Student: The target is a Clan AA aspartic protease from Gemmataceae, and the sequence may be one domain of it.
Target: MVTAGREPVVRLMVRGPGGDVQDVELVVDTGFTGALVLPAAVVTNLGLLWKSGGTAVLADGSTQQTDYYEAELEWLTGWVSVLAMSVGPEALLGMRLLASHRLAIEGSPGGAVEIVPWP
Starting binder, a 92-residue minibinder: RNIEDDFTYRVEEIDGTPILFMSTEYDGVLIQNNVRLDPDVVVDSARRDGDNIVVSMRKDGSDKPREKRVKISEPEDIHEELVEFIEEIASQ

Backbone model:
Amino acid sequence: MVTAGREPVVRLMVRGPGGDVQDVELVVDTGFTGALVLPAAVVTNLGLLWKSGGTAVLADGSTQQTDYYEAELEWLTGWVSVLAMSVGPEALLGMRLLASHRLAIEGSPGGAVEIVPWP
Amino acid sequence: RNIEDDFTYRVEEIDGTPILFMSTEYDGVLIQNNVRLDPDVVVDSARRDGDNIVVSMRKDGSDKPREKRVKISEPEDIHEELVEFIEEIASQ
Repeated sequence: MVTAGREPVVRLMVRGPGGDVQDVELVVDTGFTGALVLPAAVVTNLGLLWKSGGTAVLADGSTQQTDYYEAELEWLTGWVSVLAMSVGPEALLGMRLLASHRLAIEGSPGGAVEIVPWP
Repeated sequence: RNIEDDFTYRVEEIDGTPILFMSTEYDGVLIQNNVRLDPDVVVDSARRDGDNIVVSMRKDGSDKPREKRVKISEPEDIHEELVEFIEEIASQ
């Protein structure tokens, strides 16, 4: 569904390794090439398992840090395992999940957001 | 100078979890990538080959290593591809 702020959102269940689930509103973001971005609170609440991370250390000593967690996501035909990036407060659904799907957006508040397998 | 001489890796157990740590200088930036290993997966080697990192891994007890090549400039792909690679080897 498209929000009053004109963001295309979907609500999906995210599941952690202990079997706990949380309903998450995800903004569909075609500019994000990964699978998921989840807020740190969701990562903590579900006890998601850290799988990888990286840093970039610039010459001036400044750093950039990214961490990835394994999550299960309710996706069309069942549960899929994905890596979720934790960076700030946002919850995003990205192009790695949209691969082999057709996304259709009715671009007004209350408009439909549909994701179906394609071809 | 030889950029490959900057590449280092180690496997270290942190709180009972084996982690592959990798470090290299790329395009003037110190890049560090750390990946959780499955207990059944052994890292035989890791090296830099130009713009790529090449890792060799096998399932513990196997004599059949597999290699994975990932681009240093593609950090999301590094994490996704290495996590998938580790899971594939563990599931053999």

Tutor: Every structure and every binding outcome discussed here is computed, not measured.

Student: The first step is R36P+H79Y. What do the old residues do?

Tutor: The binder's R36, on its third strand, lies against the target's L49, W50 and K51 and pairs backbone to backbone with K51. H79, on the binder's helix, hydrogen-bonds to the target's S52 and touches S52, G53 and Y68. With both edits, predicted binding is weaker, so the baseline stays. P36 has no lasting target contact, while Y79 meets K51, S52 and L83. The whole pose shifts, which blurs the comparison, but proline's poor fit to strand pairing may contribute.

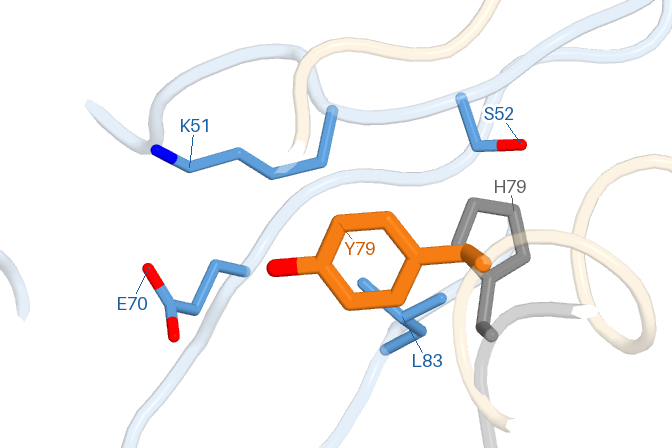
H79Y with the old side chain in gray, the new one in orange and the target's K51, S52, E70 and L83 in blue, the old binder being laid onto the new pose. These views use one predicted model apiece and draw its polar contacts as dashes; the discussion ignores those that don't recur across predictions.

Student: Next comes N34G+E80D. The binder's N34 touches the target's W50 and pairs through its backbone with G53; its E80 contacts L83 and R96, with a salt bridge to R96.

Tutor: This pair ranks worse than the baseline, which is kept. G34 retains the backbone pairing but loses W50. D80 keeps the salt bridge but no longer reaches L83. Both new side chains are smaller, so lost contact is a plausible cause, though the edits can't be separated.

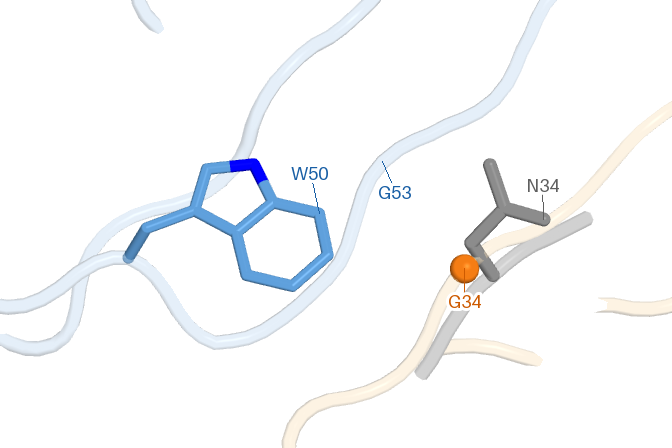
N34G beside the target's W50 and G53.

Student: What about R36L alone? That swaps a charged residue for a greasy one where R36 covers the target's L49, W50 and K51.

Tutor: Predicted binding is about level, so R36 remains in the baseline. L36 still touches W50 and K51 and keeps the backbone pairing with K51, losing only L49. Leucine's hydrophobic surface probably suits W50 well enough to make up for the missing charge.

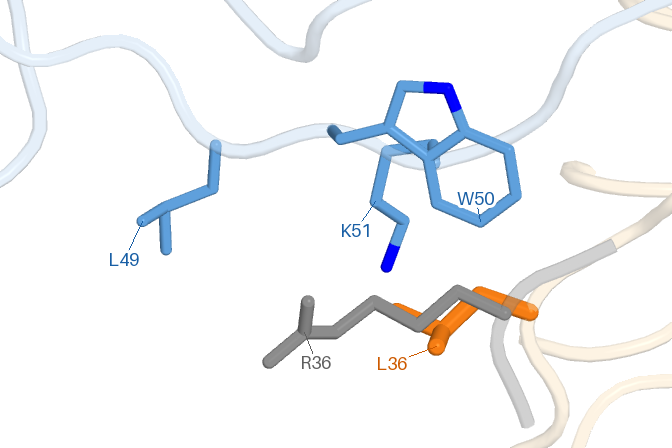
R36L beside the target's L49, W50 and K51.

Student: Then N34S+E76N. N34 has the contacts we covered. E76, near the start of the binder's helix, hydrogen-bonds to the target's T33 and touches M85.

Tutor: The pair is superior by the score, and both edits go into the baseline. S34 keeps W50 and the G53 pairing, and its side chain adds a hydrogen bond to G53's backbone. N76 bonds to the target's Y68 instead of T33, and the binder's E81 gains a salt bridge with R96. The added polar contacts may help, but neither edit can claim the credit.

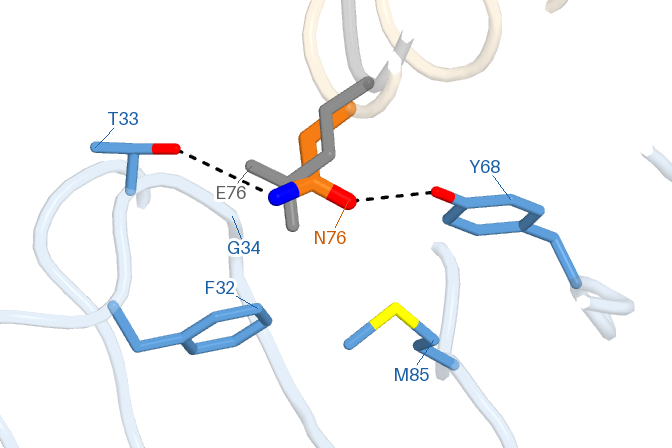
E76N beside the target's F32, T33, G34, Y68 and M85.

Student: E84Q removes a charge from the helix. Doesn't E84 form a salt bridge with the target's R96?

Tutor: It does, yet the edit leaves the ranking essentially unchanged, and E84 stays. Q84 only grazes R96. Other binder acids sit close to that arginine, so they may cover the loss.

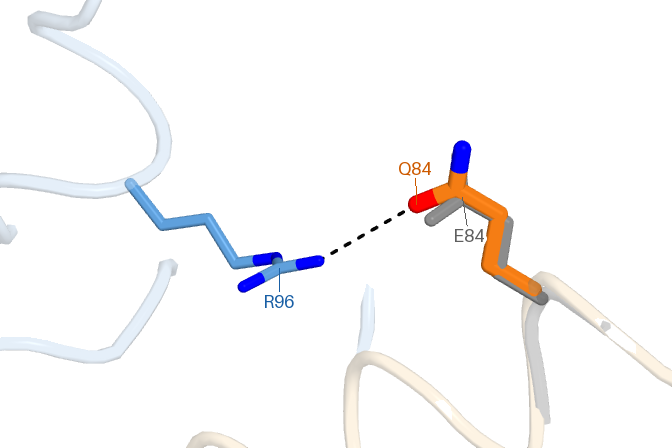
E84Q beside the target's R96.

Student: The next edits are P75L+V83I. P75 merely brushes the target's Y68, while V83 rests against K51 and L83.

Tutor: By the score this version is inferior, and the baseline is unchanged. L75 loses its slight contact; I83 keeps K51 and L83 and adds S52. Elsewhere, the binder's E80 leaves L83 and E81 loses its salt bridge with R96. Those losses may matter more than isoleucine's extra bulk, but the pair hides which edit is responsible.

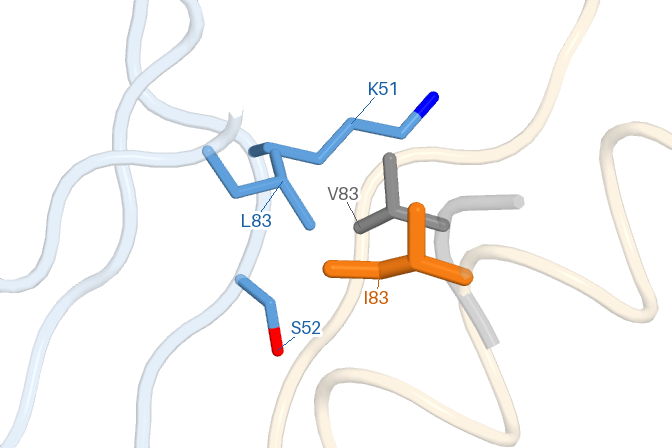
V83I beside the target's K51, S52 and L83.

Student: Now to the third strand, with L30Q+Q32D. L30 touches the target's V57 and pairs with it through the backbone; Q32 pairs the same way with T55.

Tutor: There is no real difference in predicted binding, so neither edit is adopted. Q30 has only slight contact with T55, A56 and V57, while D32 keeps its pairing with T55. The contacts show losses without a matching drop in rank, and they don't explain why.

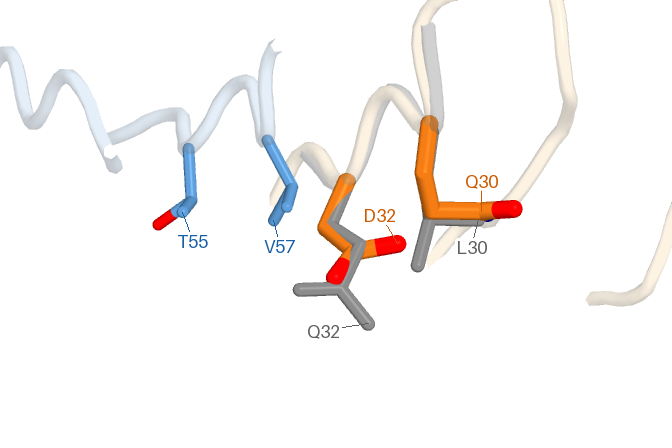
L30Q and Q32D beside the target's T55 and V57.

Student: Q32D returns, this time as Q32D+H79P. H79 still has its hydrogen bond to the target's S52 and its contacts with S52, G53 and Y68?

Tutor: Yes, and the new pair ranks better than the baseline, so D32 and P79 are both carried forward. P79 touches only Y68. D32 keeps its pairing with T55 and gains a second backbone hydrogen bond to it. Q32D brought no gain beside L30Q, which could point to H79P, but L30Q may have masked a benefit.

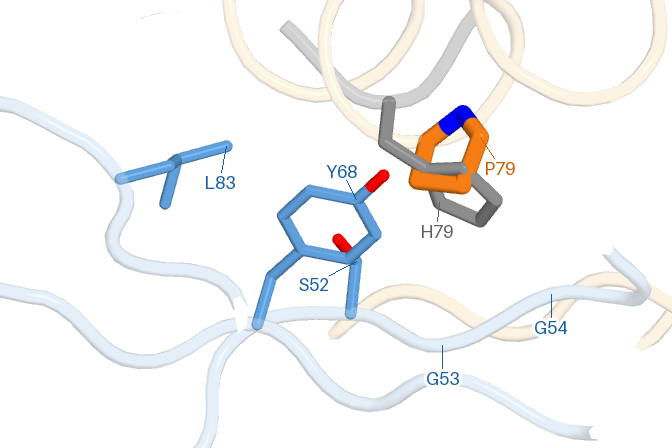
H79P beside the target's S52, G53, G54, Y68 and L83.

Student: D32N+V35Q follows. D32 holds the target's T55 by those two backbone bonds, and V35 sits against S52.

Tutor: Predicted binding is weaker, and the baseline stands. N32 keeps the pairing but trades the second backbone bond for one from its side chain. Q35 hydrogen-bonds to S52. The binder's R36 also loses its salt bridge with the target's E70, a possible factor, though the new bonds make the result hard to read.

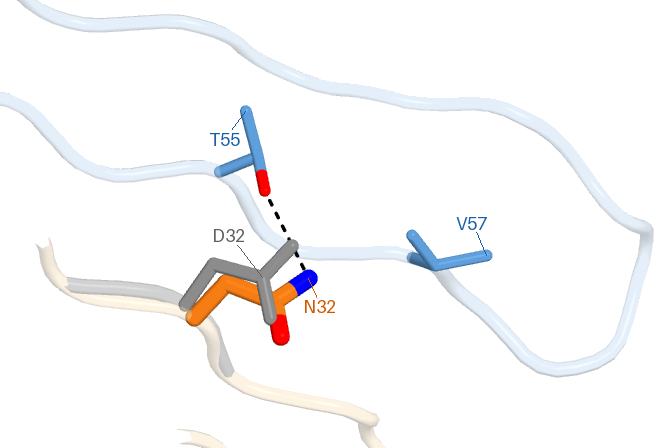
D32N beside the target's T55 and V57.

Student: Could two aromatics work, as in S34Y+R36Y? S34 touches the target's W50 and pairs with G53. R36 touches W50 and K51, pairs with K51 and has a salt bridge with E70.

Tutor: The drop is large: this design ranks far worse, and S34 and R36 stay. Y34 actually gains contacts, with G53, G54 and a hydrogen bond to Q65. Y36 keeps W50 and K51 but loses the charge pair with E70, and the binder's D38 loses its salt bridge with K51. Lost charge pairing may play a part, but the contacts don't account for so big a fall.

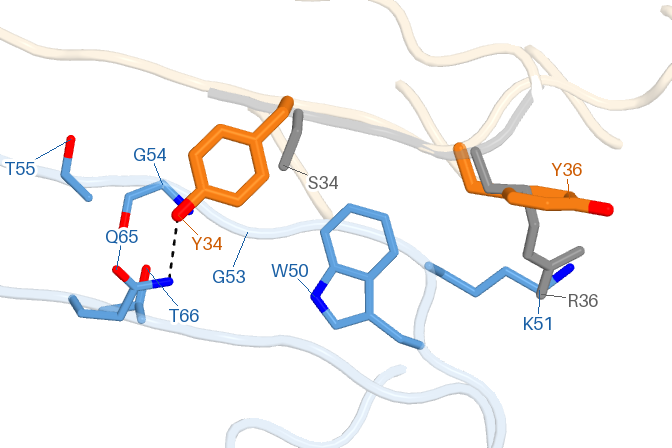
S34Y and R36Y beside the target's W50, K51, G53, G54, T55, Q65 and T66.

Student: Next is L30K+D32L. In this baseline, L30 and D32 both bond to the target's T55 through their backbones.

Tutor: This too is much inferior by the score, so L30 and D32 remain. K30 pairs with V57 instead, and L32 keeps its T55 pairing while resting against that residue. The pair moves a positive charge to one position and removes a negative one from the other, which may suit this edge poorly; the two effects can't be split.

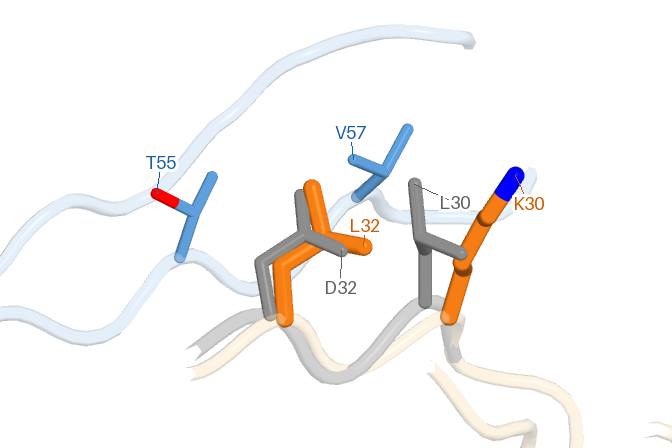
L30K and D32L beside the target's T55 and V57.

Student: D32N appears again, now in D32N+V35F. V35's only target contact is S52, isn't it?

Tutor: It is, and with these edits the design ranks worse, leaving the baseline alone. F35 also meets only S52, so its larger ring gains no new partner. N32 behaves as before, with a side-chain bond replacing a backbone one. D32N is common to two weaker pairs, which makes it suspect but not proven.

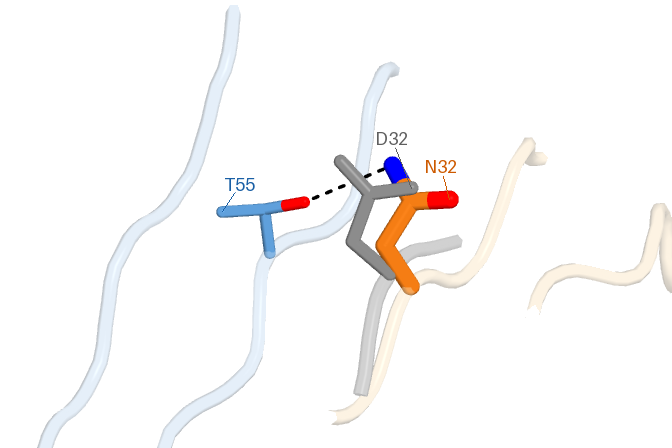
D32N beside the target's T55.

Student: E81R is a single edit on the helix, reversing a charge. E81 has no lasting target contact in this baseline.

Tutor: Predicted binding is far weaker, and E81 stays. R81 comes close to the target's R96, so repulsion between two positive charges is a likely reason.

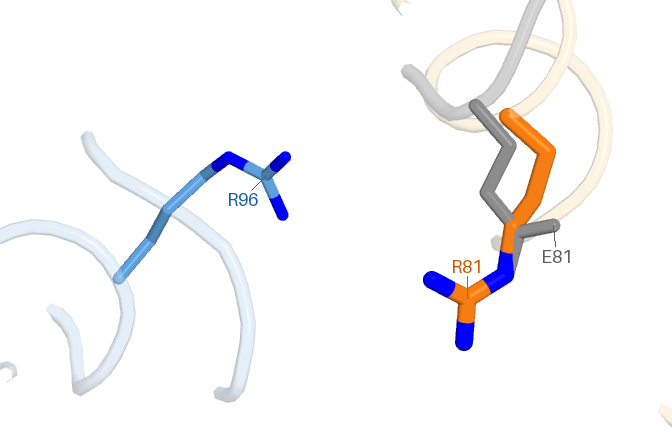
E81R beside the target's R96.

Student: How does N33Y+P79Y do? N33 just grazes the target's G53 and G54, and P79 touches Y68.

Tutor: It ranks far worse, so both old residues are kept. Y33 still only grazes the two glycines. Y79 gains a backbone bond to S52 and touches G53, G54, T66 and Y68. More contact comes with a much poorer ranking, and the contacts don't say why.

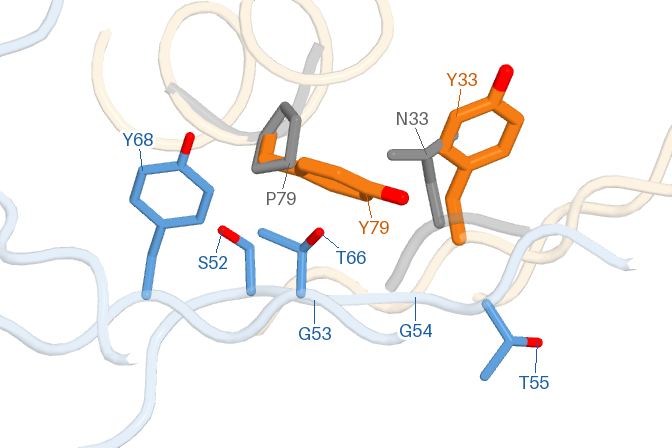
N33Y and P79Y beside the target's S52, G53, G54, T55, T66 and Y68.

Student: N76H+E80Q is next. N76 touches the target's A56 and its side chain bonds to V57's backbone. E80 touches Y68, L83 and R96, with the salt bridge to R96.

Tutor: The pair is inferior by the score, and the baseline holds. H76 reproduces N76's contacts. Q80 keeps L83 and R96 but loses Y68 and the salt bridge, so the missing charge is a reasonable suspect, even though E81 now pairs with R96.

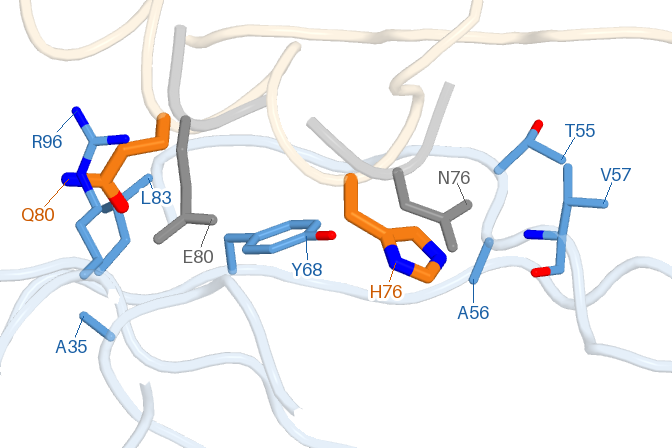
N76H and E80Q beside the target's A35, T55, A56, V57, Y68, L83 and R96.

Student: E80Y also gives up that charge, but for an aromatic ring.

Tutor: Here predicted binding is stronger, and Y80 joins the baseline. It touches the target's G34, Y68, L83 and R96, and its side chain bonds to A35's backbone. The binder's D77 gains a salt bridge with R96. Tyrosine's broad surface and polar group probably repay the lost charge, which glutamine may not do.

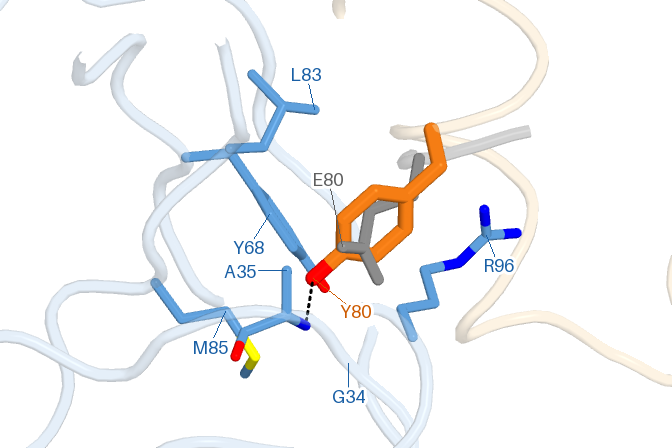
E80Y beside the target's G34, A35, Y68, L83, M85 and R96.

Student: Then I31L+S56R. I31 rests on the target's T55, and S56 touches nothing there.

Tutor: The ranking hardly moves, so the baseline keeps I31 and S56. L31 still meets T55 and R56 stays clear of the target. Isoleucine and leucine are similar in size and greasiness, which fits.

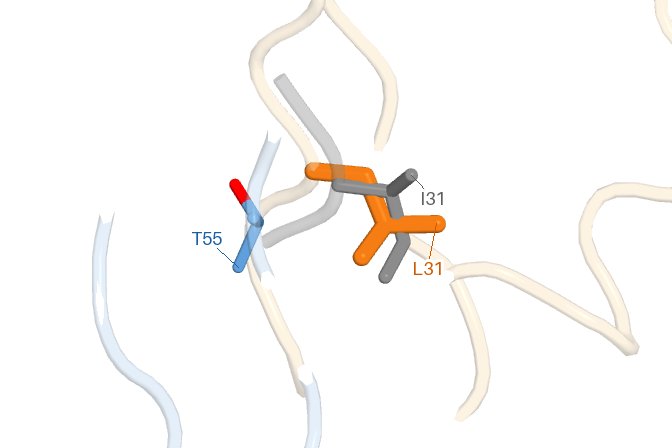
I31L beside the target's T55.

Student: And I31L+D63G, where D63 lies in a loop away from the target?

Tutor: Again the score is about equal, and neither edit is adopted. L31 keeps T55, and G63 makes no contact. The similar side chains at 31 again offer a simple explanation.

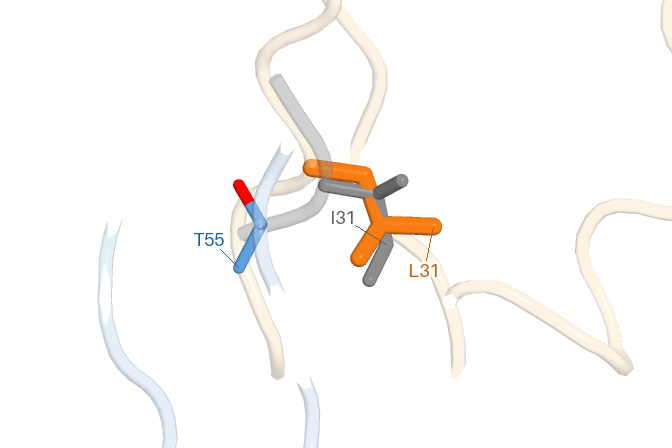
I31L beside the target's T55.

Student: The last step is S91A, at the helix's far end, where S91 has no target contact.

Tutor: Predicted binding is practically the same, and S91 stays. A91 touches nothing on the target either, so little change is expected.

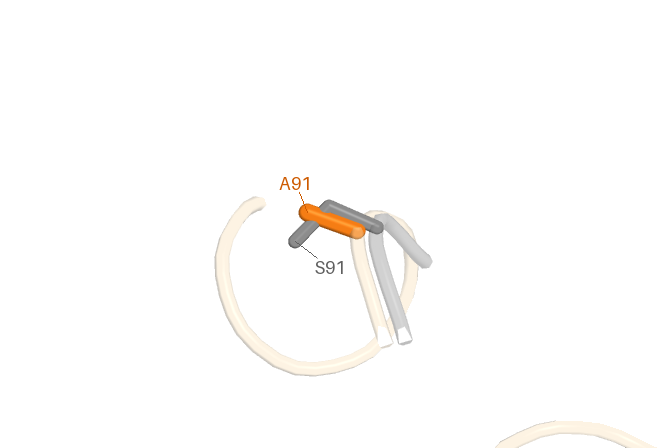
S91A, with no target residue close enough to be drawn.

Student: Which design is the overall best?

Tutor: The one from the E80Y step, carrying Q32D+N34S+E76N+H79P+E80Y. It ranks far better than the start, with a confidently predicted interface.
Final binder: RNIEDDFTYRVEEIDGTPILFMSTEYDGVLIDNSVRLDPDVVVDSARRDGDNIVVSMRKDGSDKPREKRVKISEPNDIPYELVEFIEEIASQ

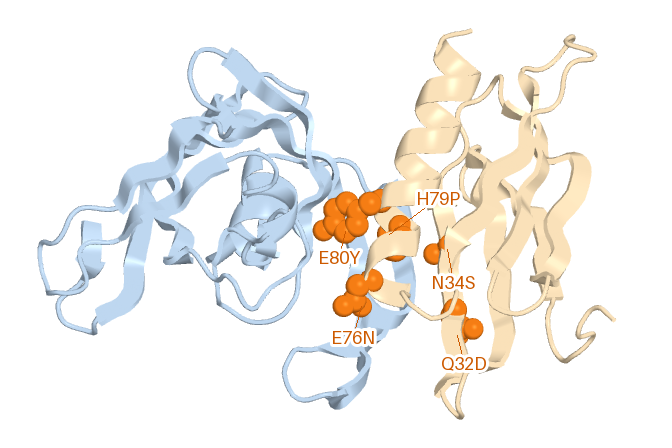
The whole final complex, with the target in pale blue, the binder in pale orange and the side chains that differ from the start as orange spheres.

Student: So what does this target want from a binder?

Tutor: The predictions favor a strand along the target's K51 to V57 and a helix over Y68, L83 and R96. On the strand, they favor small, polar S34 by W50 and G53; glycine and tyrosine there came only in weaker pairs. D32 looks better than asparagine or leucine beside T55, though those were never tested alone. Position 36 accepts arginine or leucine, while proline and tyrosine appeared in losing pairs. Compact, greasy I31 and V35 serve well, and leucine also works at 31.

On the helix, Y80 has the clearest support, since it was tested alone. N76 and P79 each arrived in a winning pair, so their own shares are uncertain; tyrosine at 79 was in two losing pairs. V83 covers K51 and L83, and E87 forms a salt bridge with K51. Near R96, avoid adding positive charge, as E81R shows, although losing one acid, as in E84Q, can be harmless. Finally, more contacts alone don't guarantee a better predicted rank.